Side-chain recognition between a minibinder and ribosome-binding factor A

The starting design is a 77-residue minibinder that rests two of its helices against ribosome-binding factor A from Bacillota. Every structure and outcome described here is a computed view of that interface, with no laboratory measurement behind it.

Target sequence: MPNIRYDRINEEVKKTISEIVREMKDPRISPMTTISSAEVTNDQKIAKVKVSVYDEDDAVRNGTVDALNRAAGFIRHELGQRMELRALPQLKFTLDTSIEYSAHIAKIIESLHSRDKKSDE

Starting binder sequence: HNLSEETRRELLMKLESFYRHVRRNAPQDTEQLRRLARHIERVRRGETGDAAIRELLAFLRAFHPPFAEFIEDFLAQ

The predicted pose of the binder on its target:
């Protein structure tokens, strides 16, 4: 594809990894798991893959990411079979914490507003 | 038309797991949790026609796009 943009390669990698993970049916990977994003770095030949796990249990979320990283070699091999890439990136899976980060920032803002309102009374 | 009973139950399970996840990890999102709970209750009551599902997905896309995509993929099966 002669005019592939960086974003389009990332989206294709994300979709392909999602399919591979779904097909694995690995019991260590939560069924509430989705691939949130993939970022392929040209210079480092690494794909940074963010994973969302919609389960309240920290052990389930962390266990899922651990399982994905332990299977990274298998997933990488499958990626190479399904995509026509010149260089096959190493895969690194991390938790998507965007929900937690937004809540942390909001909590800080609320703390500041509560202090201000009390002093205005 | 409404979803099959099996699909409705699976949808509920996924929405409730997401609700618990948000409540544990982002408890300050009280308005978003209330809106999500209203959608969950609609689904629980069997209100799963095209309009209700469209409204649910619109809310999810605004709140957390990756989960909206997860639900869309489930419903497209």
């Amino acid at each position: 594809m002669p005019n592939i943009r960086y974003d389009r390669i990332n989206e294709e990698v994300k979709k392909t990894i999602s399919e591979i993970v779904r097909e694995m049916k690995d019991p260590r990977i939560s069924p509430m798991t989705t691939i949130s994003s993939a970022e392929v770095t040209n210079d480092q030949k690494i794909a940074k893959v963010k994973v969302s796990v919609y389960d309240e249990d920290d052990a389930v979320r962390n266990g899922t990411v651990d399982a994905l990283n332990r299977a990274a070699g298998f997933i990488r091999h499958e990626l190479g079979q399904r995509m026509e890439l010149r260089a096959l990136p190493q895969l690194k899976f991390t938790l998507d914490t965007s929900i937690e980060y937004s809540a942390h920032i909001a909590k800080i803002i609320e703390s500041l507003h509560s202090r201000d309102k009390k002093s205005d009374e | 038309h409404n979803l099959s009973e099996e699909t409705r139950r699976e949808l509920l399970m996924k929405l409730e797991s997401f609700y618990r996840h948000v409540r544990r990890n982002a408890p300050q999102d009280t308005e978003q949790l209330r809106r999500l709970a209203r959608h969950i209750e609609r689904v629980r009551r069997g209100e799963t026609g095209d309009a209700a599902i469209r409204e649910l997905l619109a809310f999810l896309r605004a709140f957390h796009p990756p989960f909206a995509e997860f639900i869309e993929d489930f419903l497209a099966q």

The binder gathers around Y54, a tyrosine in a loop of the target. From helix 1, binder residues F18 and H21 lie against it, while S17 hydrogen bonds to its backbone. The binder's loop residue H64 and its helix 4 residues F67 and F70 meet the same tyrosine. Two nonpolar target side chains extend this patch: M32, touched by binder K14, S17 and F70, and I99, touched by binder F18 and H64. Binder R20 and R24 engage the target's acidic E56. Each candidate is compared with the baseline, the best design so far, which at first is the starting design.

Against the baseline, K14->W likely loses on binding by a wide margin. The binder's lysine in helix 1 lies against target M32, whereas the tryptophan candidate cannot be placed on the target with confidence. A rigid double ring may not fit where a slender, flexible chain does, but there is no reliable structure to confirm this.

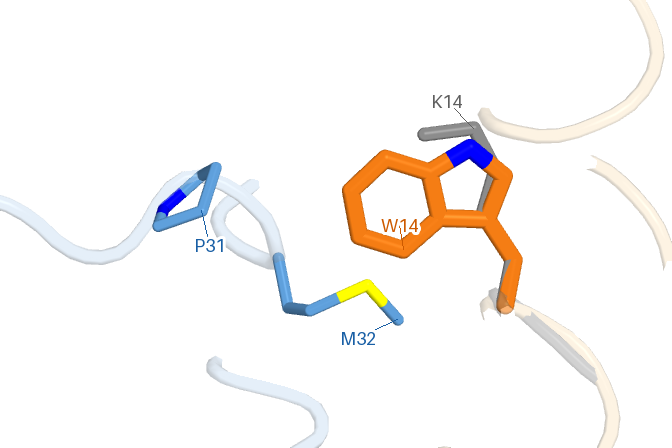
K14->W laid onto the earlier pose, with the old side chain in gray, the new one in orange and target P31 and M32 in blue. Each close-up shows one of several predicted models, with close polar atoms joined by dashes; the description keeps to bonds found in a majority of the models.

The next mutation is F18->R, and the prediction is that it strongly destabilizes binding. The phenylalanine in helix 1 touches both Y54 and I99 of the target, and with arginine there the binding arrangement becomes uncertain. The probable cause is that a charged group, which is costly to strip of water, replaces a ring in a largely nonpolar patch.

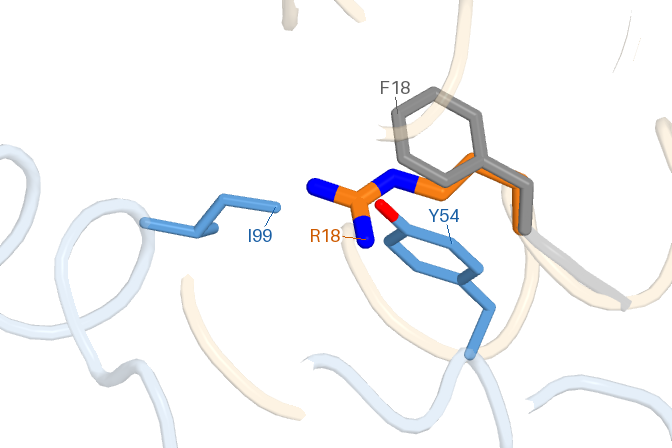
F18->R laid onto the earlier pose, beside target Y54 and I99.

When H21->R is introduced in helix 1, the modelled complex is weaker. The histidine contacts target Y54, D55 and R61 and hydrogen bonds to the backbone of D55. Arginine keeps those neighbors and bonds to the backbone of target V53 instead, but it brings its positive charge close to R61. Repulsion between the two arginines plausibly accounts for the loss.

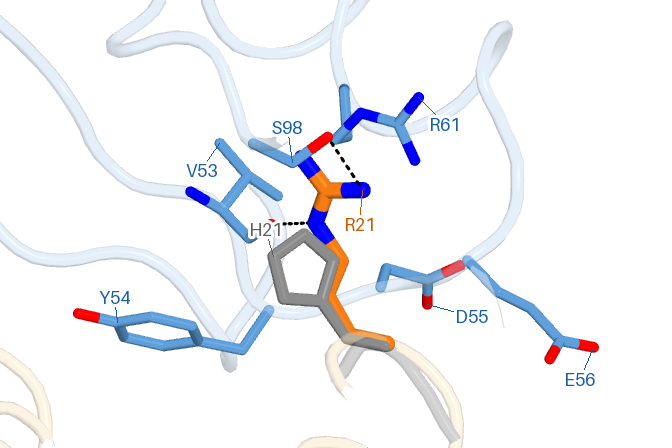
H21->R, with the old binder laid onto the new pose, among target V53, Y54, D55 and R61.

Set beside the baseline, P66->A likely ties on binding. The proline in helix 4 rests on target S36, while alanine gives up that contact and only grazes target Y54. Neither the proline ring nor its contact with the serine appears to contribute much, and the baseline stays as it is.

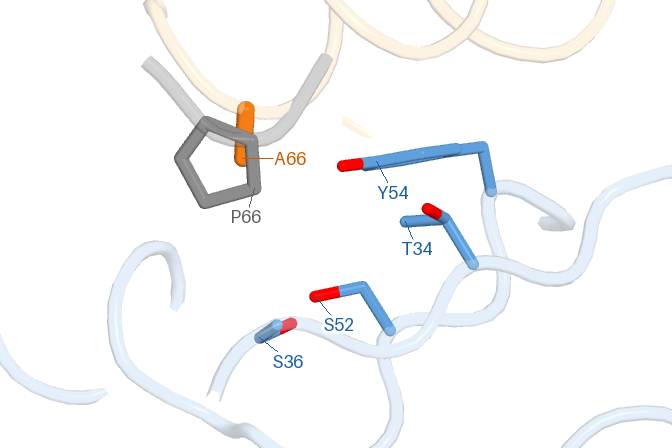
P66->A near target T34, S36, S52 and Y54.

For F70->M, also in helix 4, the computed verdict on binding is neutral. Phenylalanine spans target M32, T34 and Y54, and methionine retains M32 and Y54. A flexible nonpolar chain seems able to do the ring's work here, but it offers no advantage and is not adopted.

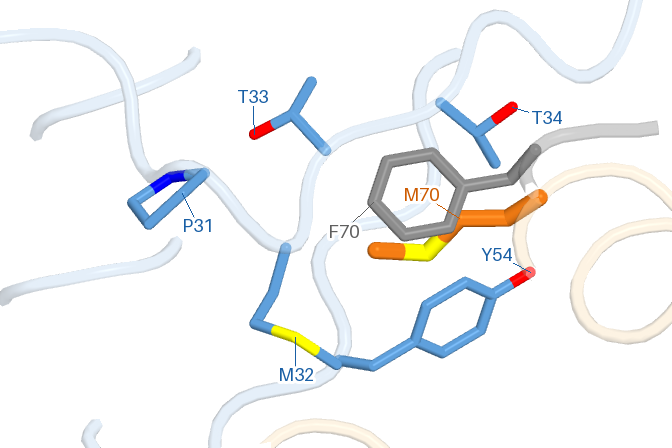
F70->M with target M32, T33, T34 and Y54.

With F67->N in place, the complex is predicted to be weaker. Either residue at this helix 4 position touches target Y54 and makes a backbone hydrogen bond with it. The differences appear in helix 1, where binder S17 loses target M32 and binder H21 loses both its packing and its hydrogen bond with target D55. The large ring may therefore help seat the whole binder in a way that a small polar amide cannot.

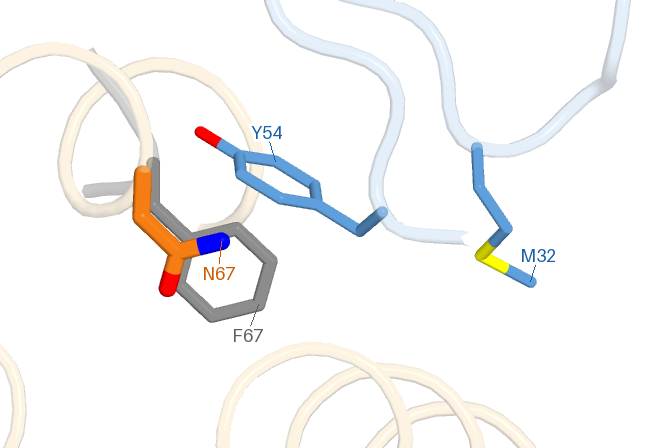
F67->N beside target M32 and Y54.

Against the baseline, R24->K likely wins on binding. Like the arginine, lysine at this helix 1 position lies along target E56 and hydrogen bonds to its backbone, and it adds a salt bridge to target D58. The charge is unchanged, so the gain presumably comes from geometry, with the shorter chain placing its compact charged tip within reach of the aspartate. K24 is carried forward in the new baseline.

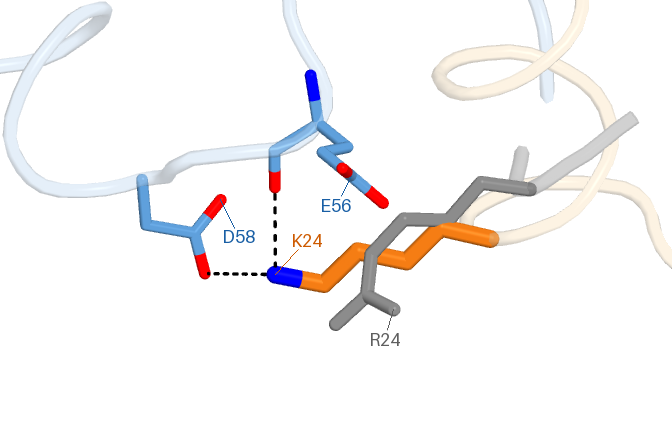
R24->K with target E56 and D58.

The mutation H21->N is computed to destabilize binding. Asparagine still touches target Y54 and D55, but the contact with R61 and the hydrogen bond to the D55 backbone are gone. Although it can mimic some of histidine's polar interactions, it seems too small to fill this site.

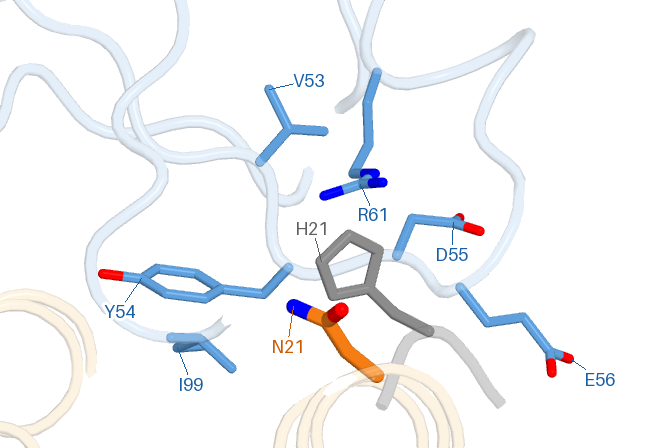
H21->N among target Y54, D55, R61 and I99.

When S17->A is introduced in helix 1, the expected result is a weaker complex. Alanine stays against target M32 but has no hydroxyl to offer the backbone of target Y54. Nearby, binder R20 loses its salt bridge to target E56, and binder H21 no longer packs against target D55. The serine's hydrogen bond appears to hold the helix in register with the target loop.

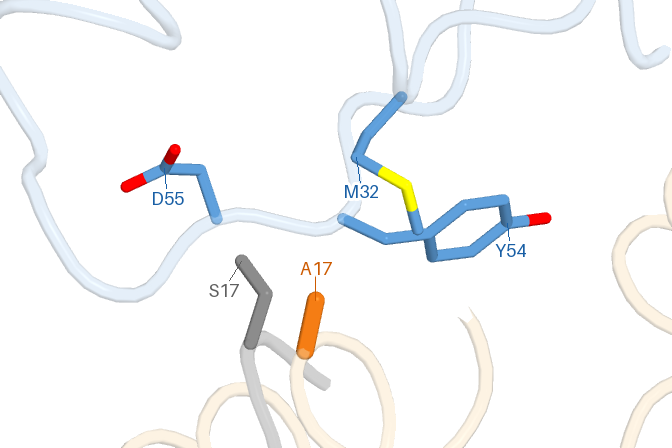
S17->A beside target M32, Y54 and D55.

Compared with the baseline, H64->L likely loses on binding. In the current baseline this loop histidine lies against target Y54 and I99. Leucine keeps only I99, and binder F18 loses its own contact with that isoleucine. A flat ring may suit this space better than a branched chain, even though the branched chain is more hydrophobic.

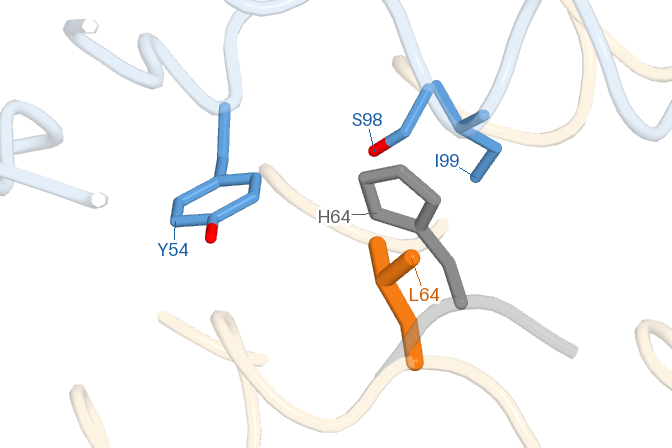
H64->L with target Y54, S98 and I99.

For K14->Y in the binder, the predicted verdict is a large destabilization of binding. Tyrosine touches target M32 just as lysine does, so the contacts do not explain the result. Taken with the tryptophan candidate, it suggests that the position either tolerates aromatic bulk poorly or depends on the lysine's charge.

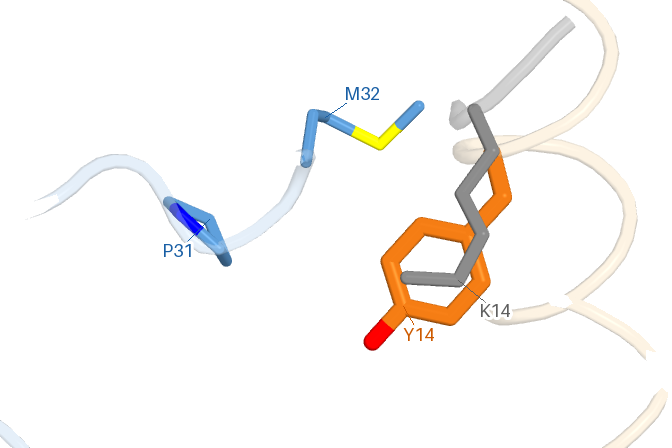
K14->Y near target P31 and M32.

When H21->R is tried again, now alongside K24, the modelled complex is weaker than the baseline. This time arginine gives up the histidine's contacts with target D55, keeps Y54 and R61, reaches I99 and forms a salt bridge with E100. Its charge still sits near that of target R61, however, and binder R20 loses its salt bridge to target E56. The new ion pair apparently cannot repay those costs.

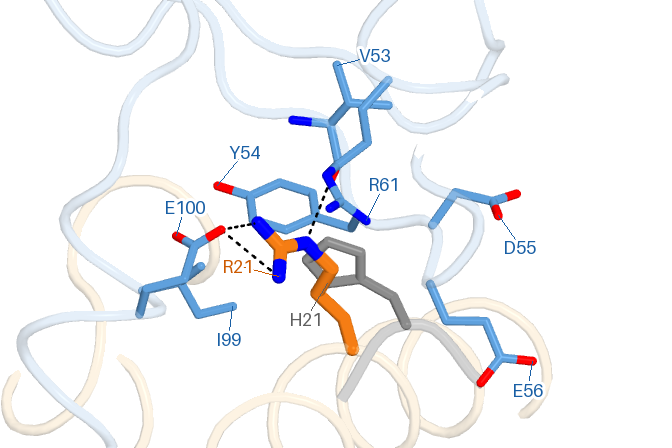
H21->R among target Y54, R61, I99 and E100.

Against the baseline, H21->M likely ties on binding. Methionine keeps target Y54 and D55 and adds E56 and I99, while losing R61 and the hydrogen bond to D55. Binder P66 also gains a backbone hydrogen bond with target Y54. The gains seem to offset the losses, which implies that the histidine's hydrogen bond is replaceable. The baseline is unchanged.

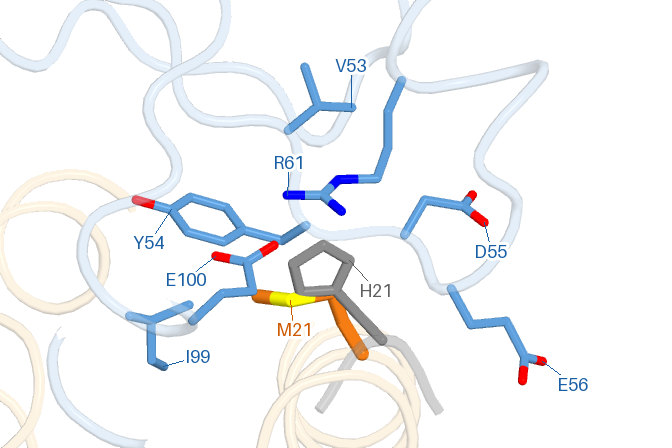
H21->M with target Y54, D55, E56 and I99.

The next candidate carries H21->F, which is predicted to stabilize binding. Phenylalanine cannot make the hydrogen bond to target D55, but it preserves the packing against Y54, D55 and R61 and extends it to I99. Binder F70 also picks up target T33. The series at this position suggests a preference for a large, uncharged side chain, ideally a ring: asparagine is too small, arginine meets a like charge, and methionine only matches histidine. F21 joins K24 in the baseline.

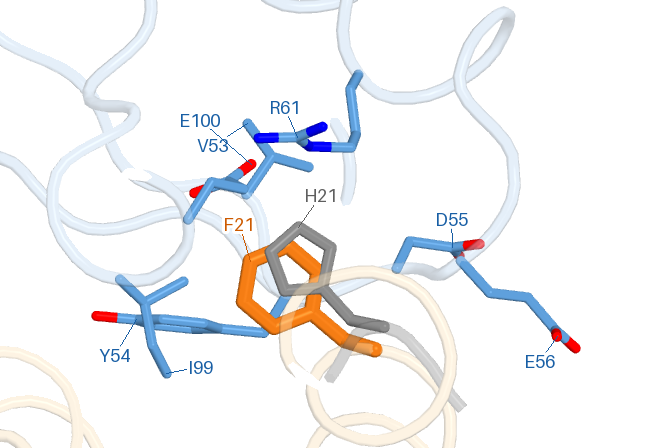
H21->F among target Y54, D55, R61 and I99.

When D29->F is introduced in a binder loop, the computed complex is tighter. Aspartate only brushes target A103, whereas phenylalanine settles against both S102 and A103 on a target helix. Such small side chains leave an open surface that a ring can cover, which probably explains the gain, although removal of the negative charge may also contribute. F29 is kept along with F21 and K24.

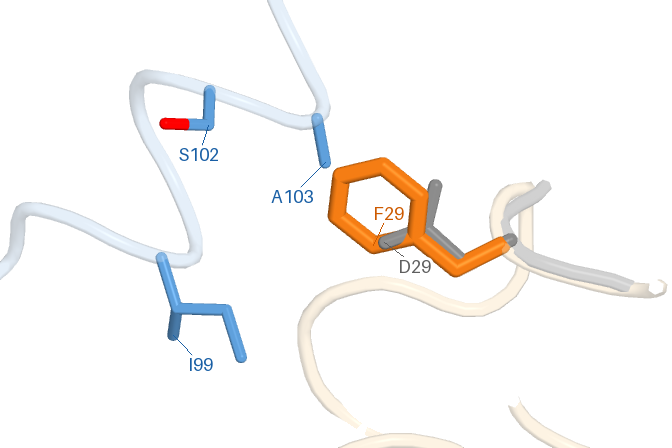
D29->F beside target I99, S102 and A103.

Relative to this baseline, E69->Q likely ties on binding. The glutamate in helix 4 forms a salt bridge with the target's K14 but also lies near the target's negatively charged E11. Glutamine makes no lasting contact with the target, and binder F70 loses target T33. Removing an attraction and a repulsion together plausibly leaves the balance unchanged, and E69 remains.

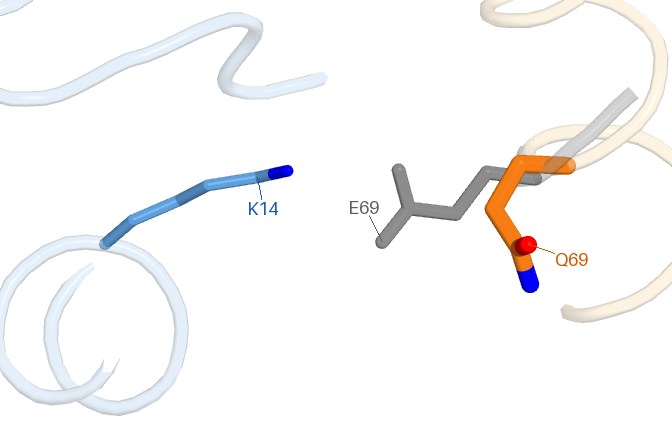
E69->Q with the target's K14.

For N25->W in helix 1, the expected effect on binding is neutral. Asparagine touches only target E100, while tryptophan also reaches E56, D58 and R61 and hydrogen bonds to the E56 backbone, and binder A26 gains target I99. In exchange, binder F18 loses I99, F21 loses R61, and K24 loses its own bond to the E56 backbone. The large ring seems to win its contacts at its neighbors' expense, and it is not carried forward.

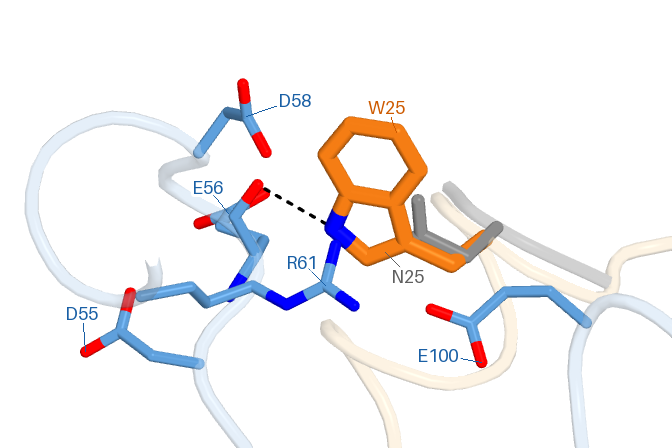
N25->W among target E56, D58, R61 and E100.

With K24->Y introduced, the predicted complex is weaker. Tyrosine still lies against target E56 but no longer bonds to its backbone, and the salt bridge to target D58 becomes a hydrogen bond from an uncharged side chain. Binder F18 also loses target I99. This acidic patch appears better served by a flexible, positively charged chain.

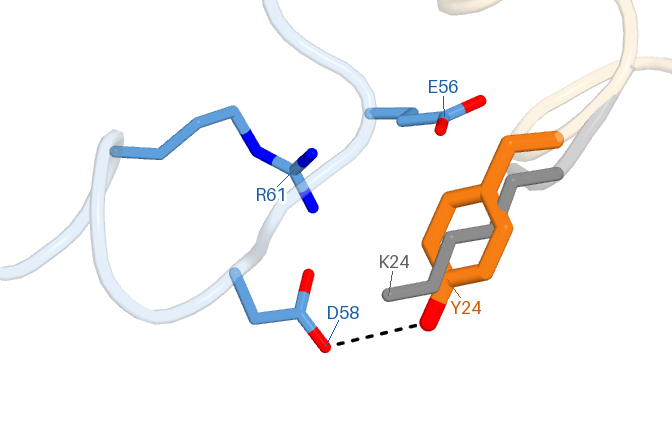
K24->Y with target E56, D58 and R61.

The best design in the series is H21->F + R24->K + D29->F. It is predicted to bind far better than the starting design, and its interface is modelled with confidence.

Final binder sequence: HNLSEETRRELLMKLESFYRFVRKNAPQFTEQLRRLARHIERVRRGETGDAAIRELLAFLRAFHPPFAEFIEDFLAQ

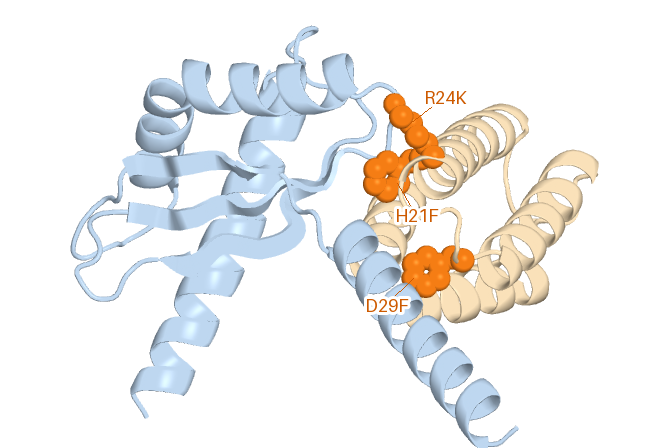
The whole final complex, with the target in pale blue, the binder in pale orange and the side chains that differ from the start as orange spheres.

The predictions favor a binder that surrounds target Y54 and I99 with rings, using phenylalanine at binder positions 18, 21 and 67 and histidine at 64. Beside this core they favor well-placed polar groups: serine at 17 to bond with the backbone of target Y54, and lysine at 24 to engage target E56 and D58. Phenylalanine at 29 extends the interface over target S102 and A103. Near target M32, lysine is the best of the residues tried at binder position 14, and either phenylalanine or methionine serves at 70. Binder positions 25, 66 and 69 each accept the one substitution tried, with no predicted gain.

The predictions weigh most heavily against aromatic bulk at binder position 14 and arginine at 18. They also disfavor arginine at 21, next to target R61, a small amide at 21 or 67, leucine at 64, loss of the hydroxyl at 17, and tyrosine in place of the positive charge at 24. Added contacts seem to help most when they leave the neighboring ones intact.